Engineer: The target is an FlgD/Vpr Ig-like domain-containing protein from a candidate division KSB1 bacterium: MRYQISEQGIVSLKIYNLLGQEVKLLLEKKQAPGVYSLKWNGMNNLGLSVPSGVYFLSIEVKNDKGVVFSQIKKMTLLR

The starting nanobody is: QVQLAESGGGLVQAGGSLRLSCAASGRISRFMVMGWFRQAPGKERDFVAGIFVDFNYIYYADSVKGRFTITRDNYKNTLYLQMDSLKPEDTAVYYCKGVIRDRRTGEVYEVWGQGTLVTVSS

Here is the predicted structure of the unmutated complex.
């Protein structure tokens, strides 16, 4: 999974299922502007495998003023 | 803050059709996900149909696929569920659900309507 950050801040990457429920918090840390890559191994927050199908990656950047960037990307998990 | 109100339920004969409406008090574009759930007497609330709003990605439970169609009207801020070829097994209270991610705080929360009853007689 590839994502781009235009402003420095706390970056949160979360996976949601089709019901809008959080499946996984992939990353939550400060990142500078740039292009980044991250892999999701198809595991939820409890370390259990999730079914094959469509999932959504939420990308959020937050600074002292609040959320300054928000994007959602569709992804497909094949097992 | 944002509220959902369902309407359009009622009594219909098997094989008939109904169209449910879910009016949002704000813009539909604020929702990450919207969808329909139903609860038959004595049973858990089950998923029926949903949409990831920004992608217009629509998905259905297997039990309704080919019979139900989700649509939306962004001008009226309303989500619809067209229900065709209704069966007695479709009898339930139908709920509209939305999932919002607050653009200022990043908080994710659910909004539910109060439900609308659909009764399908044989």
């Amino acid at each position: 999974m590839r994502y781009q950050i235009s402003e420095q801040g706390i970056v949160s990457l979360k996976i949601y299922n089709l019901l809008g429920q959080e499946v996984k918090l992939l990353l939550e840390k400060k990142q500078a502007p740039g292009v980044y890559s991250l892999k999701w191994n198809g595991m939820n927050n409890l370390g259990l495998s999730v079914p094959s199908g469509v999932y959504f990656l939420s990308i959020e950047v937050k600074n002292d003023k609040g959320v300054v960037f928000s994007q959602i990307k569709k992804m497909t998990l094949l097992r | 803050q944002v509220q959902l109100a369902e309407s359009g339920g009622g009594l219909v004969q098997a094989g008939g059709s109904l169209r449910l409406s879910c009016a949002a008090s704000g813009r539909i574009s604020r929702f990450m996900v919207m969808g329909w759930f139903r609860q038959a007497p004595g049973k858990e609330r089950d998923f029926v149909a949903g949409i990831f709003v920004d992608f217009n990605y629509i998905y259905y439970a297997d039990s309704v696929k080919g019979r139900f169609t989700i649509t939306r009207d962004n001008y009226k801020n309303t989500l619809y569920l067209q229900m065709d070829s209704l069966k007695p097994e479709d009898t339930a209270v139908y709920y509209c659900k939305g999932v919002i991610r607050d653009r200022r705080t990043g908080e994710v929360y659910e909004v539910w309507g109060q439900g609308t009853l659909v009764t399908v007689s044989s």

Where do they meet?

Analyst: On target strands carrying Y16, F56 and I72, and the adjoining loop with L18 and L19. Binder M32 in CDR1 and the CDR2 aromatics cover this hydrophobic patch, framework F37 and F47 meet target L19, and CDR3 adds hydrogen bonds. Numbering is sequential along each chain, not an antibody scheme. All structures and outcomes here are computed, with no affinity measurements behind them.

Engineer: What does F52W in CDR2 do?

Analyst: It is predicted to be advantageous and is carried forward. Phenylalanine touches target L18 and F56. Tryptophan keeps both, reaches Y16 and I72, and hydrogen-bonds to the L18 backbone. Its broader ring and NH donor seem to outweigh the loss of binder F37's contact with target L19.

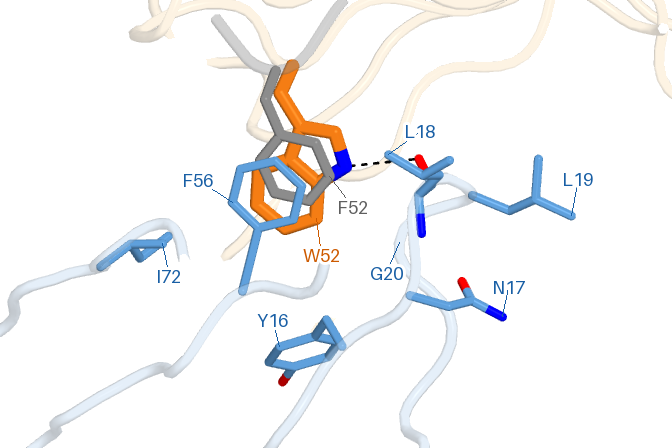
F52W, with the old side chain gray, the new one orange, and target residues including Y16, L18, F56 and I72 blue. Only one of the repeated predictions is pictured each time, with dashes for its possible hydrogen bonds; the text counts only contacts that most of the models share.

Engineer: And R101T in CDR3?

Analyst: This swap is predicted to be damaging, so arginine stays. It hydrogen-bonds to target S58 and S70 and lies against I72, whereas threonine only grazes E60. Binder R104 also loses its backbone bond to target V67. Apparently too little replaces those contacts.

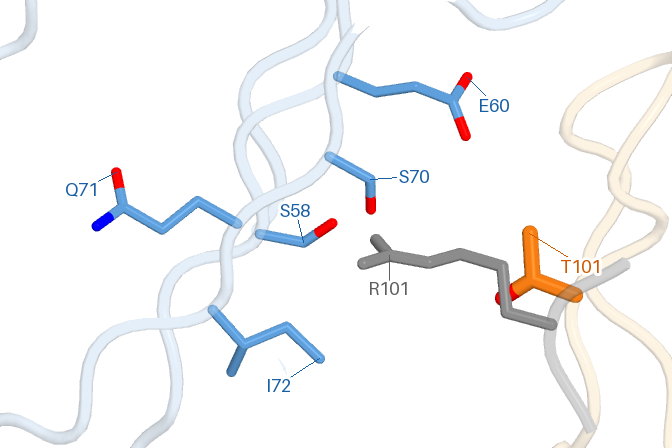
R101T beside target S58, E60, S70 and I72.

Engineer: How about D54E/F55L/V108R, across CDR2 and CDR3?

Analyst: Together they are predicted to be advantageous, making this the best design so far. E54 reaches target I72, where aspartate had no stable contact. L55 retains target F56, I72 and K74 but drops K73. R108 touches target Y16 as valine did and adds a hydrogen bond to the G20 backbone. Meanwhile, binder R101 trades target S70 and I72 for E60. No single swap can be credited.

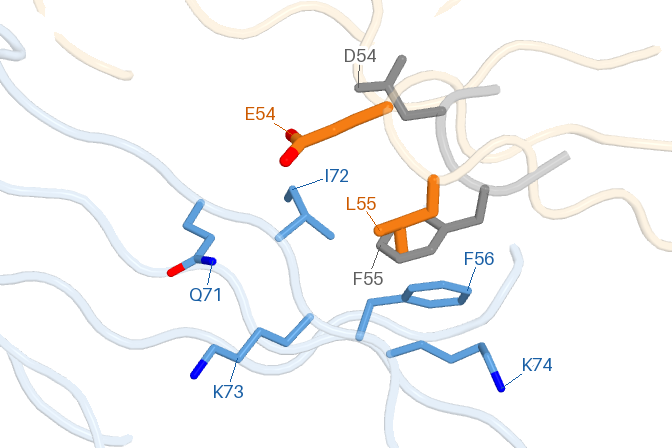
F55L and D54E near target F56, I72, K73 and K74.

Engineer: What happens with W52I?

Analyst: It is predicted to be severely damaging and is dropped. Isoleucine keeps only target L18 and F56, losing Y16, G20, I72 and the hydrogen bond. Binder L55 and Y57 also leave target F56, although M32 and V33 now touch it. Hydrophobicity alone seems insufficient here.

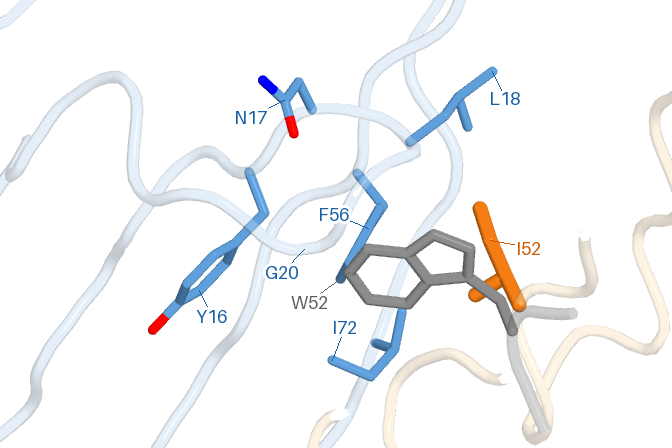
W52I among target Y16, L18, G20, F56 and I72.

Engineer: What about R103L in CDR3?

Analyst: The swap is predicted to be tolerated, with no gain to keep. Arginine only brushes target V67, while the mutant forms a backbone-to-backbone hydrogen bond with it, a contact that needs no particular side chain.

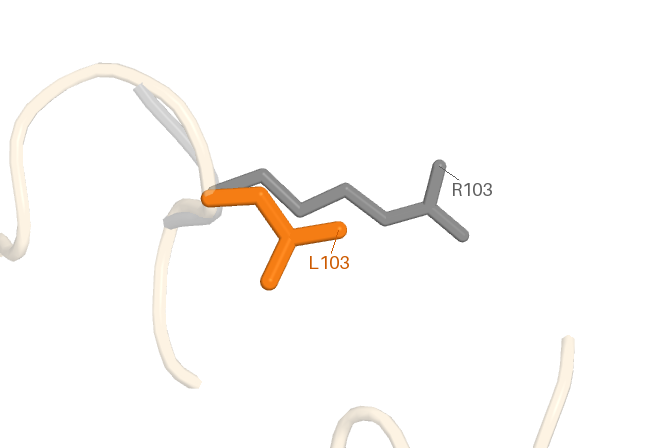
R103L, with no target residue near enough to draw.

Engineer: And E110D, further along CDR3?

Analyst: It is predicted to be neutral, and E110 stays. Neither residue makes a lasting target contact, and the charge is unchanged.

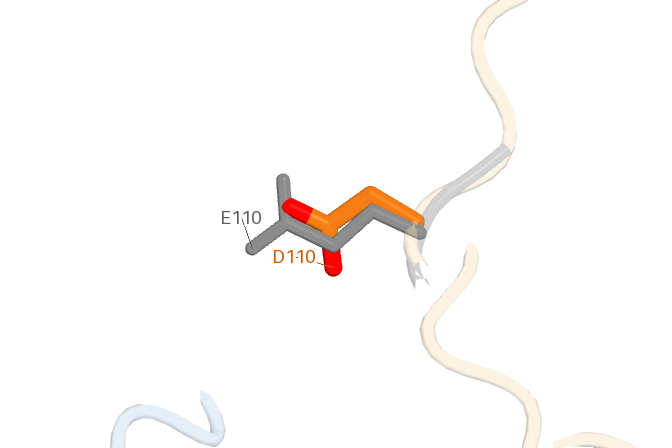
E110D, with no target residue within drawing range.

Engineer: How does Y57V/V99L/D102I fare?

Analyst: This mutant is predicted to be strongly damaging and is discarded. In CDR2, Y57 spans target V54, F56 and K74, but valine reaches only F56. In CDR3, L99 settles against target G20, which valine merely grazed, and I102 loses aspartate's faint touch on target V67. Losing the tyrosine ring is a plausible cause, but the swaps are not separated.

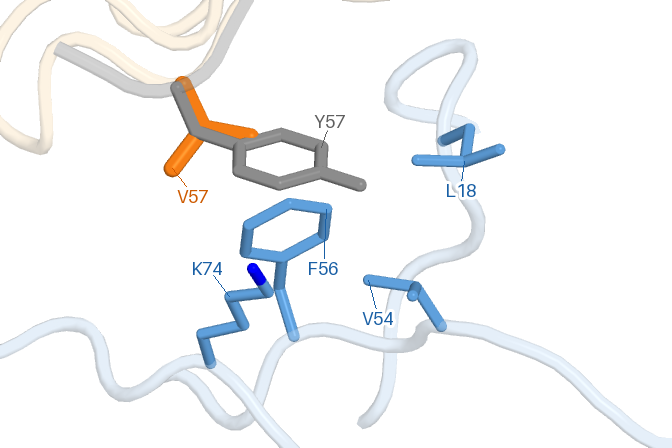
Y57V beside target L18, V54, F56 and K74.

Engineer: What of L55P/Y59W/R101N?

Analyst: The combination is predicted to be damaging and is not kept. P55 loses target K74. W59 still touches target L18 but lacks tyrosine's hydrogen bond to its backbone. N101 bonds to target Y16, giving up arginine's S58 bond and E60 salt bridge, though binder R103 takes over the bridge. Any of these losses could contribute.

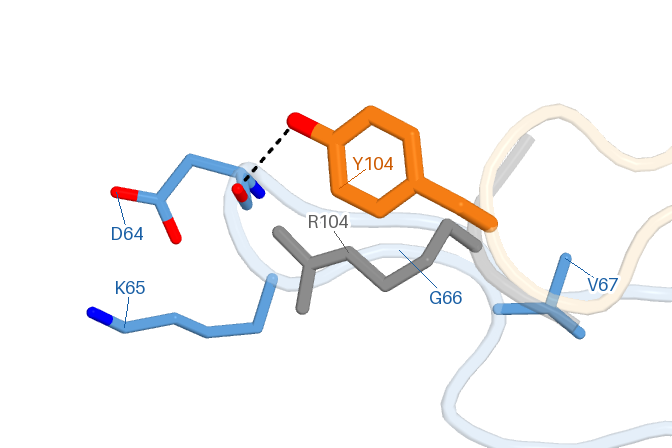
L55P with target F56, I72, K73 and K74.

Engineer: And R104Y in CDR3?

Analyst: It is predicted to be tolerated, leaving the best design so far unchanged. Arginine's backbone bond with target V67 gives way to a hydrogen bond to the D64 backbone and contacts with K65 and G66. The exchange appears roughly even.

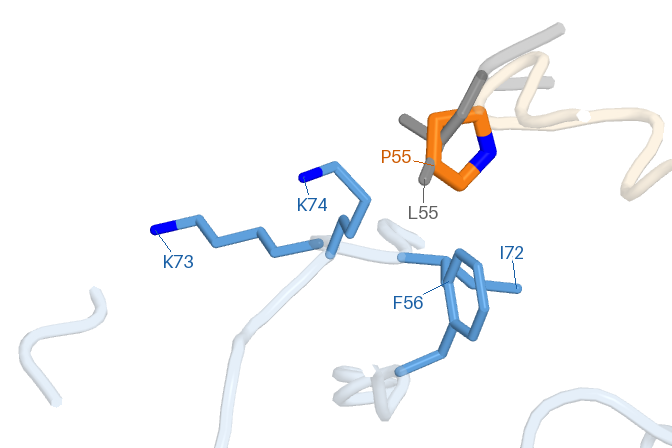
R104Y beside target D64, K65, G66 and V67.

Engineer: What does R103Y do?

Analyst: It is predicted to make little difference and is not adopted. Like leucine, tyrosine allows a backbone bond with target V67, while binder R101 loses some contact with target E60. The side chain at 103 seems to matter little.

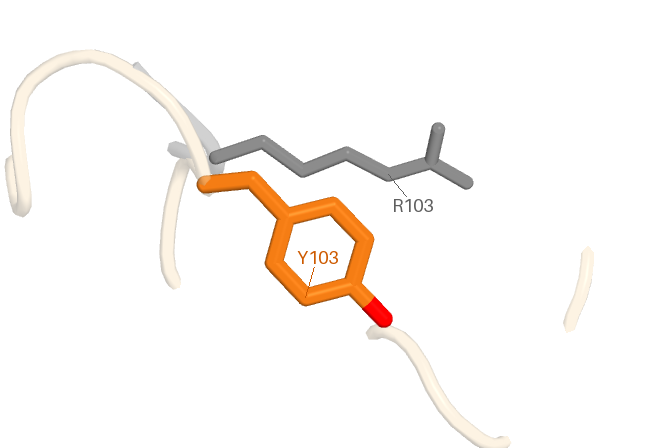
R103Y, with no target residue close enough to show.

Engineer: How about M32I in CDR1?

Analyst: That is predicted to be severely damaging, so methionine stays. It rests against target Y16 and I72, whereas isoleucine holds no stable contact. Both are hydrophobic, but the longer, unbranched methionine probably reaches a surface that a shorter chain, branched near the backbone, cannot.

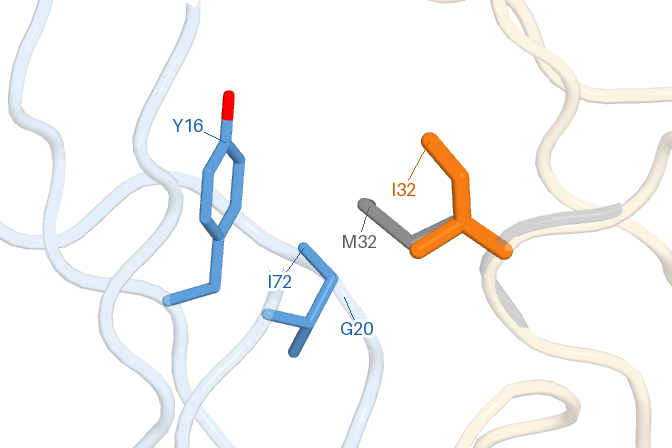
M32I near target Y16, G20 and I72.

Engineer: And Y57R?

Analyst: The prediction is that it is strongly damaging, and it is dropped. Tyrosine covers target V54, F56 and K74. The mutant cannot be placed reliably, so there are no new contacts to interpret. A positive charge might be unwelcome beside that lysine and its hydrophobic neighbours, but this is conjecture.

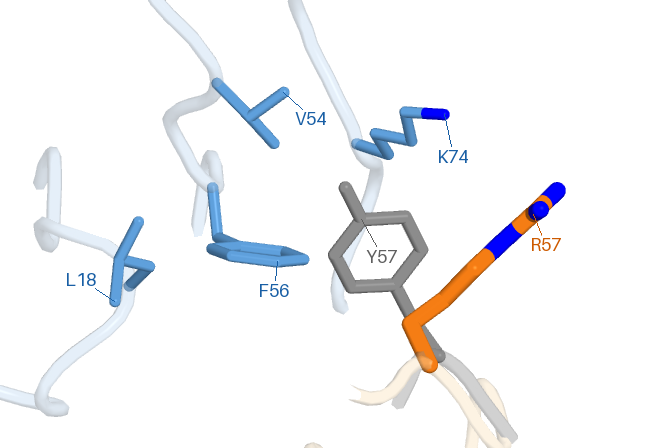
Y57R with target L18, V54, F56 and K74.

Engineer: What does R101T do on the best design so far?

Analyst: Here it is predicted to be advantageous and is carried forward. Threonine again only grazes target E60, surrendering arginine's S58 hydrogen bond and E60 salt bridge. This time binder R108 picks up both, releasing target G20, and binder K97 regains its bond to the target L19 backbone. When the same swap was damaging, position 108 was valine, which cannot do that job. The likely lesson is that one arginine suffices here, and shortening 101 makes room for the other.

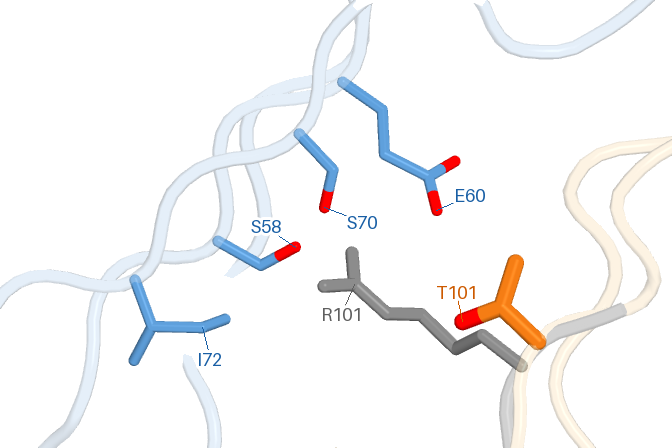
R101T near target S58, E60, S70 and I72.

Engineer: What about R108Y?

Analyst: It is predicted to be damaging, so R108 stays. Tyrosine still lies against target Y16 and hydrogen-bonds to S58 and E60, but the E60 salt bridge and the hydrogen bond to Y16 are gone. That suggests the positive charge matters.

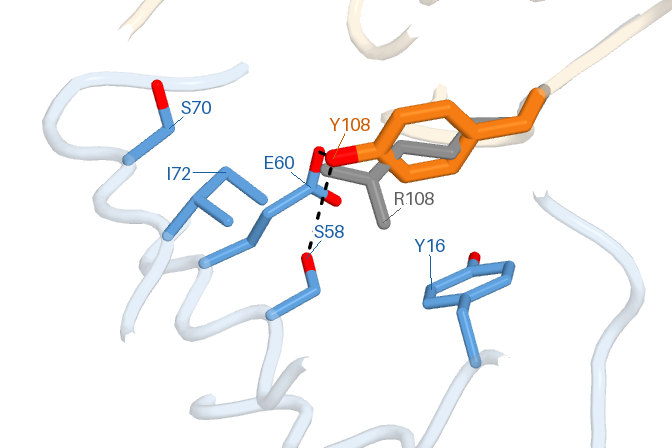
R108Y among target Y16, S58, E60, S70 and I72.

Engineer: And the reversion W52F?

Analyst: Going back is predicted to be damaging, and tryptophan is retained. Contacts shrink to target L18 and F56 without the hydrogen bond, though binder F37 regains target L19. The penalty is milder than isoleucine's, albeit on a different background, suggesting that an aromatic ring helps and the larger indole helps more.

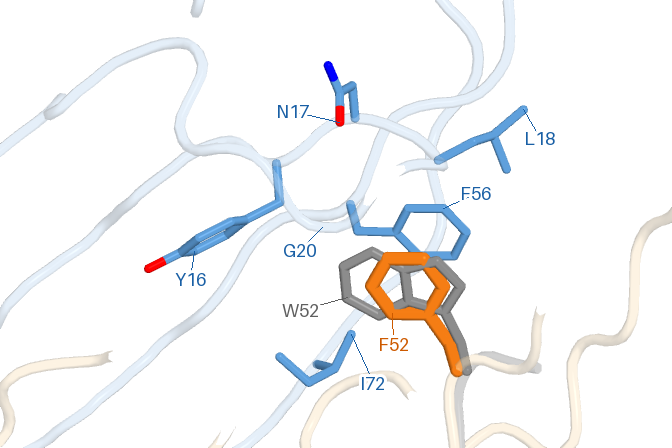
W52F with target Y16, L18, G20, F56 and I72.

Engineer: How does G106K in CDR3 fare?

Analyst: This mutant is predicted to be damaging and is set aside. Glycine lightly touches target E60, K62 and V67. Lysine brushes only K62, and binder R103 loses its backbone bond to target V67. The loop may need glycine's flexibility, or the two lysines may repel; these slight contacts do not settle it.

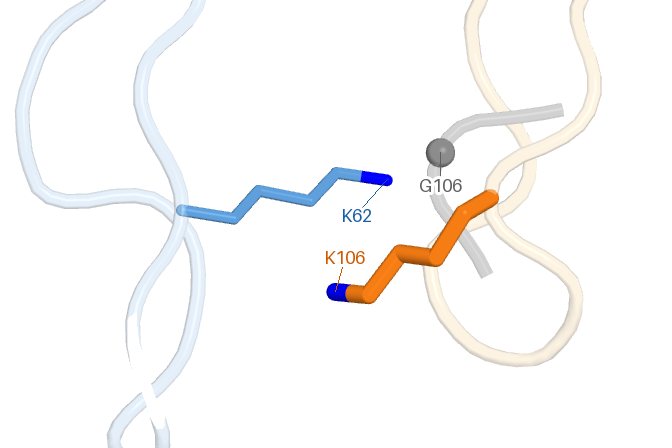
G106K near target K62, with the old binder laid onto the new pose.

Engineer: What happens with Y57D/Y59M/R103I?

Analyst: The set is predicted to be damaging and is not kept. D57 forms a salt bridge with target K74 but abandons V54 and F56. M59 touches target L18 and F56 without tyrosine's hydrogen bond. I103 preserves the backbone bond to target V67. The new charge pair apparently cannot repay the losses, though no swap is isolated.

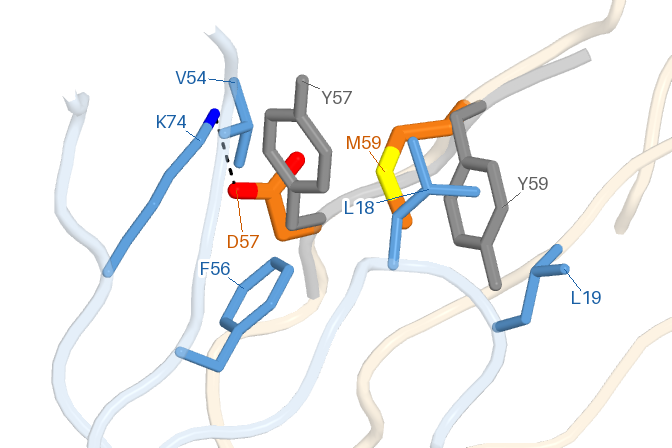
Y57D and Y59M beside target L18, L19, V54, F56 and K74.

Engineer: And R103Y on this background?

Analyst: It is predicted to be tolerated without benefit, so arginine remains. The backbone bond with target V67 persists, and tyrosine's added contact with that valine makes no evident difference.

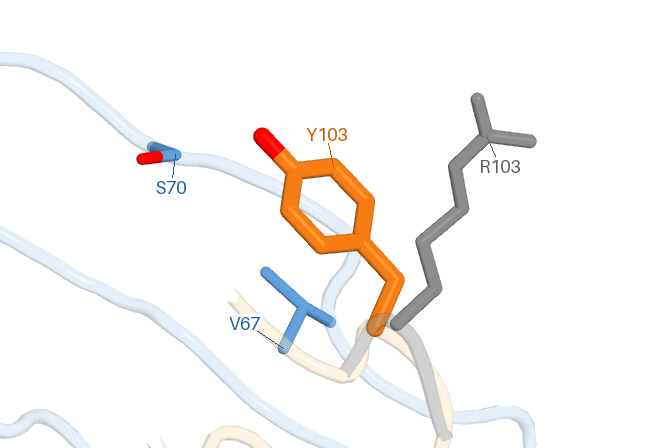
R103Y near target V67 and S70.

Engineer: Which design comes out best overall?

Analyst: The one carrying F52W/D54E/F55L/R101T/V108R, which is predicted to be far better than the start and has a confidently modelled interface: QVQLAESGGGLVQAGGSLRLSCAASGRISRFMVMGWFRQAPGKERDFVAGIWVELNYIYYADSVKGRFTITRDNYKNTLYLQMDSLKPEDTAVYYCKGVITDRRTGERYEVWGQGTLVTVSS

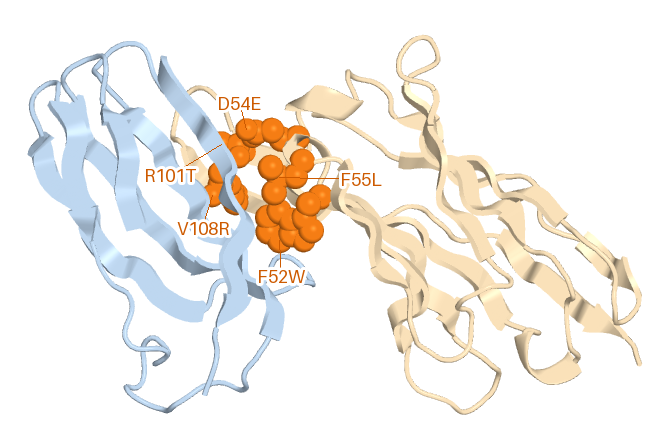
The final complex, with the target pale blue, the binder pale orange, and side chains that differ from the start as orange spheres.

Engineer: So what does this target want from a binder?

Analyst: The predictions favor broad hydrophobic coverage of target Y16, L18, F56 and I72, with hydrogen bonds to the neighbouring loop backbone. On the binder, that means flexible methionine at 32, tryptophan at 52, and tyrosine at 57 spanning target V54, F56 and K74. Binder Y59 and K97 bond to the backbone of target L18 and L19, and framework F47 rests on that L19. Binder E54 and L55 meet target I72, though they are favored only as part of a group.

Beside that patch, the predictions favor one arginine, at binder 108, serving target S58 and E60, with a small threonine at 101 once that arginine is present. Binder 103, 104 and 110 accept the single swaps tried. The predictions argue against isoleucine at 32, smaller residues at 52, lysine in place of G106, removing the charge at 108, and designs with a small or charged residue at 57.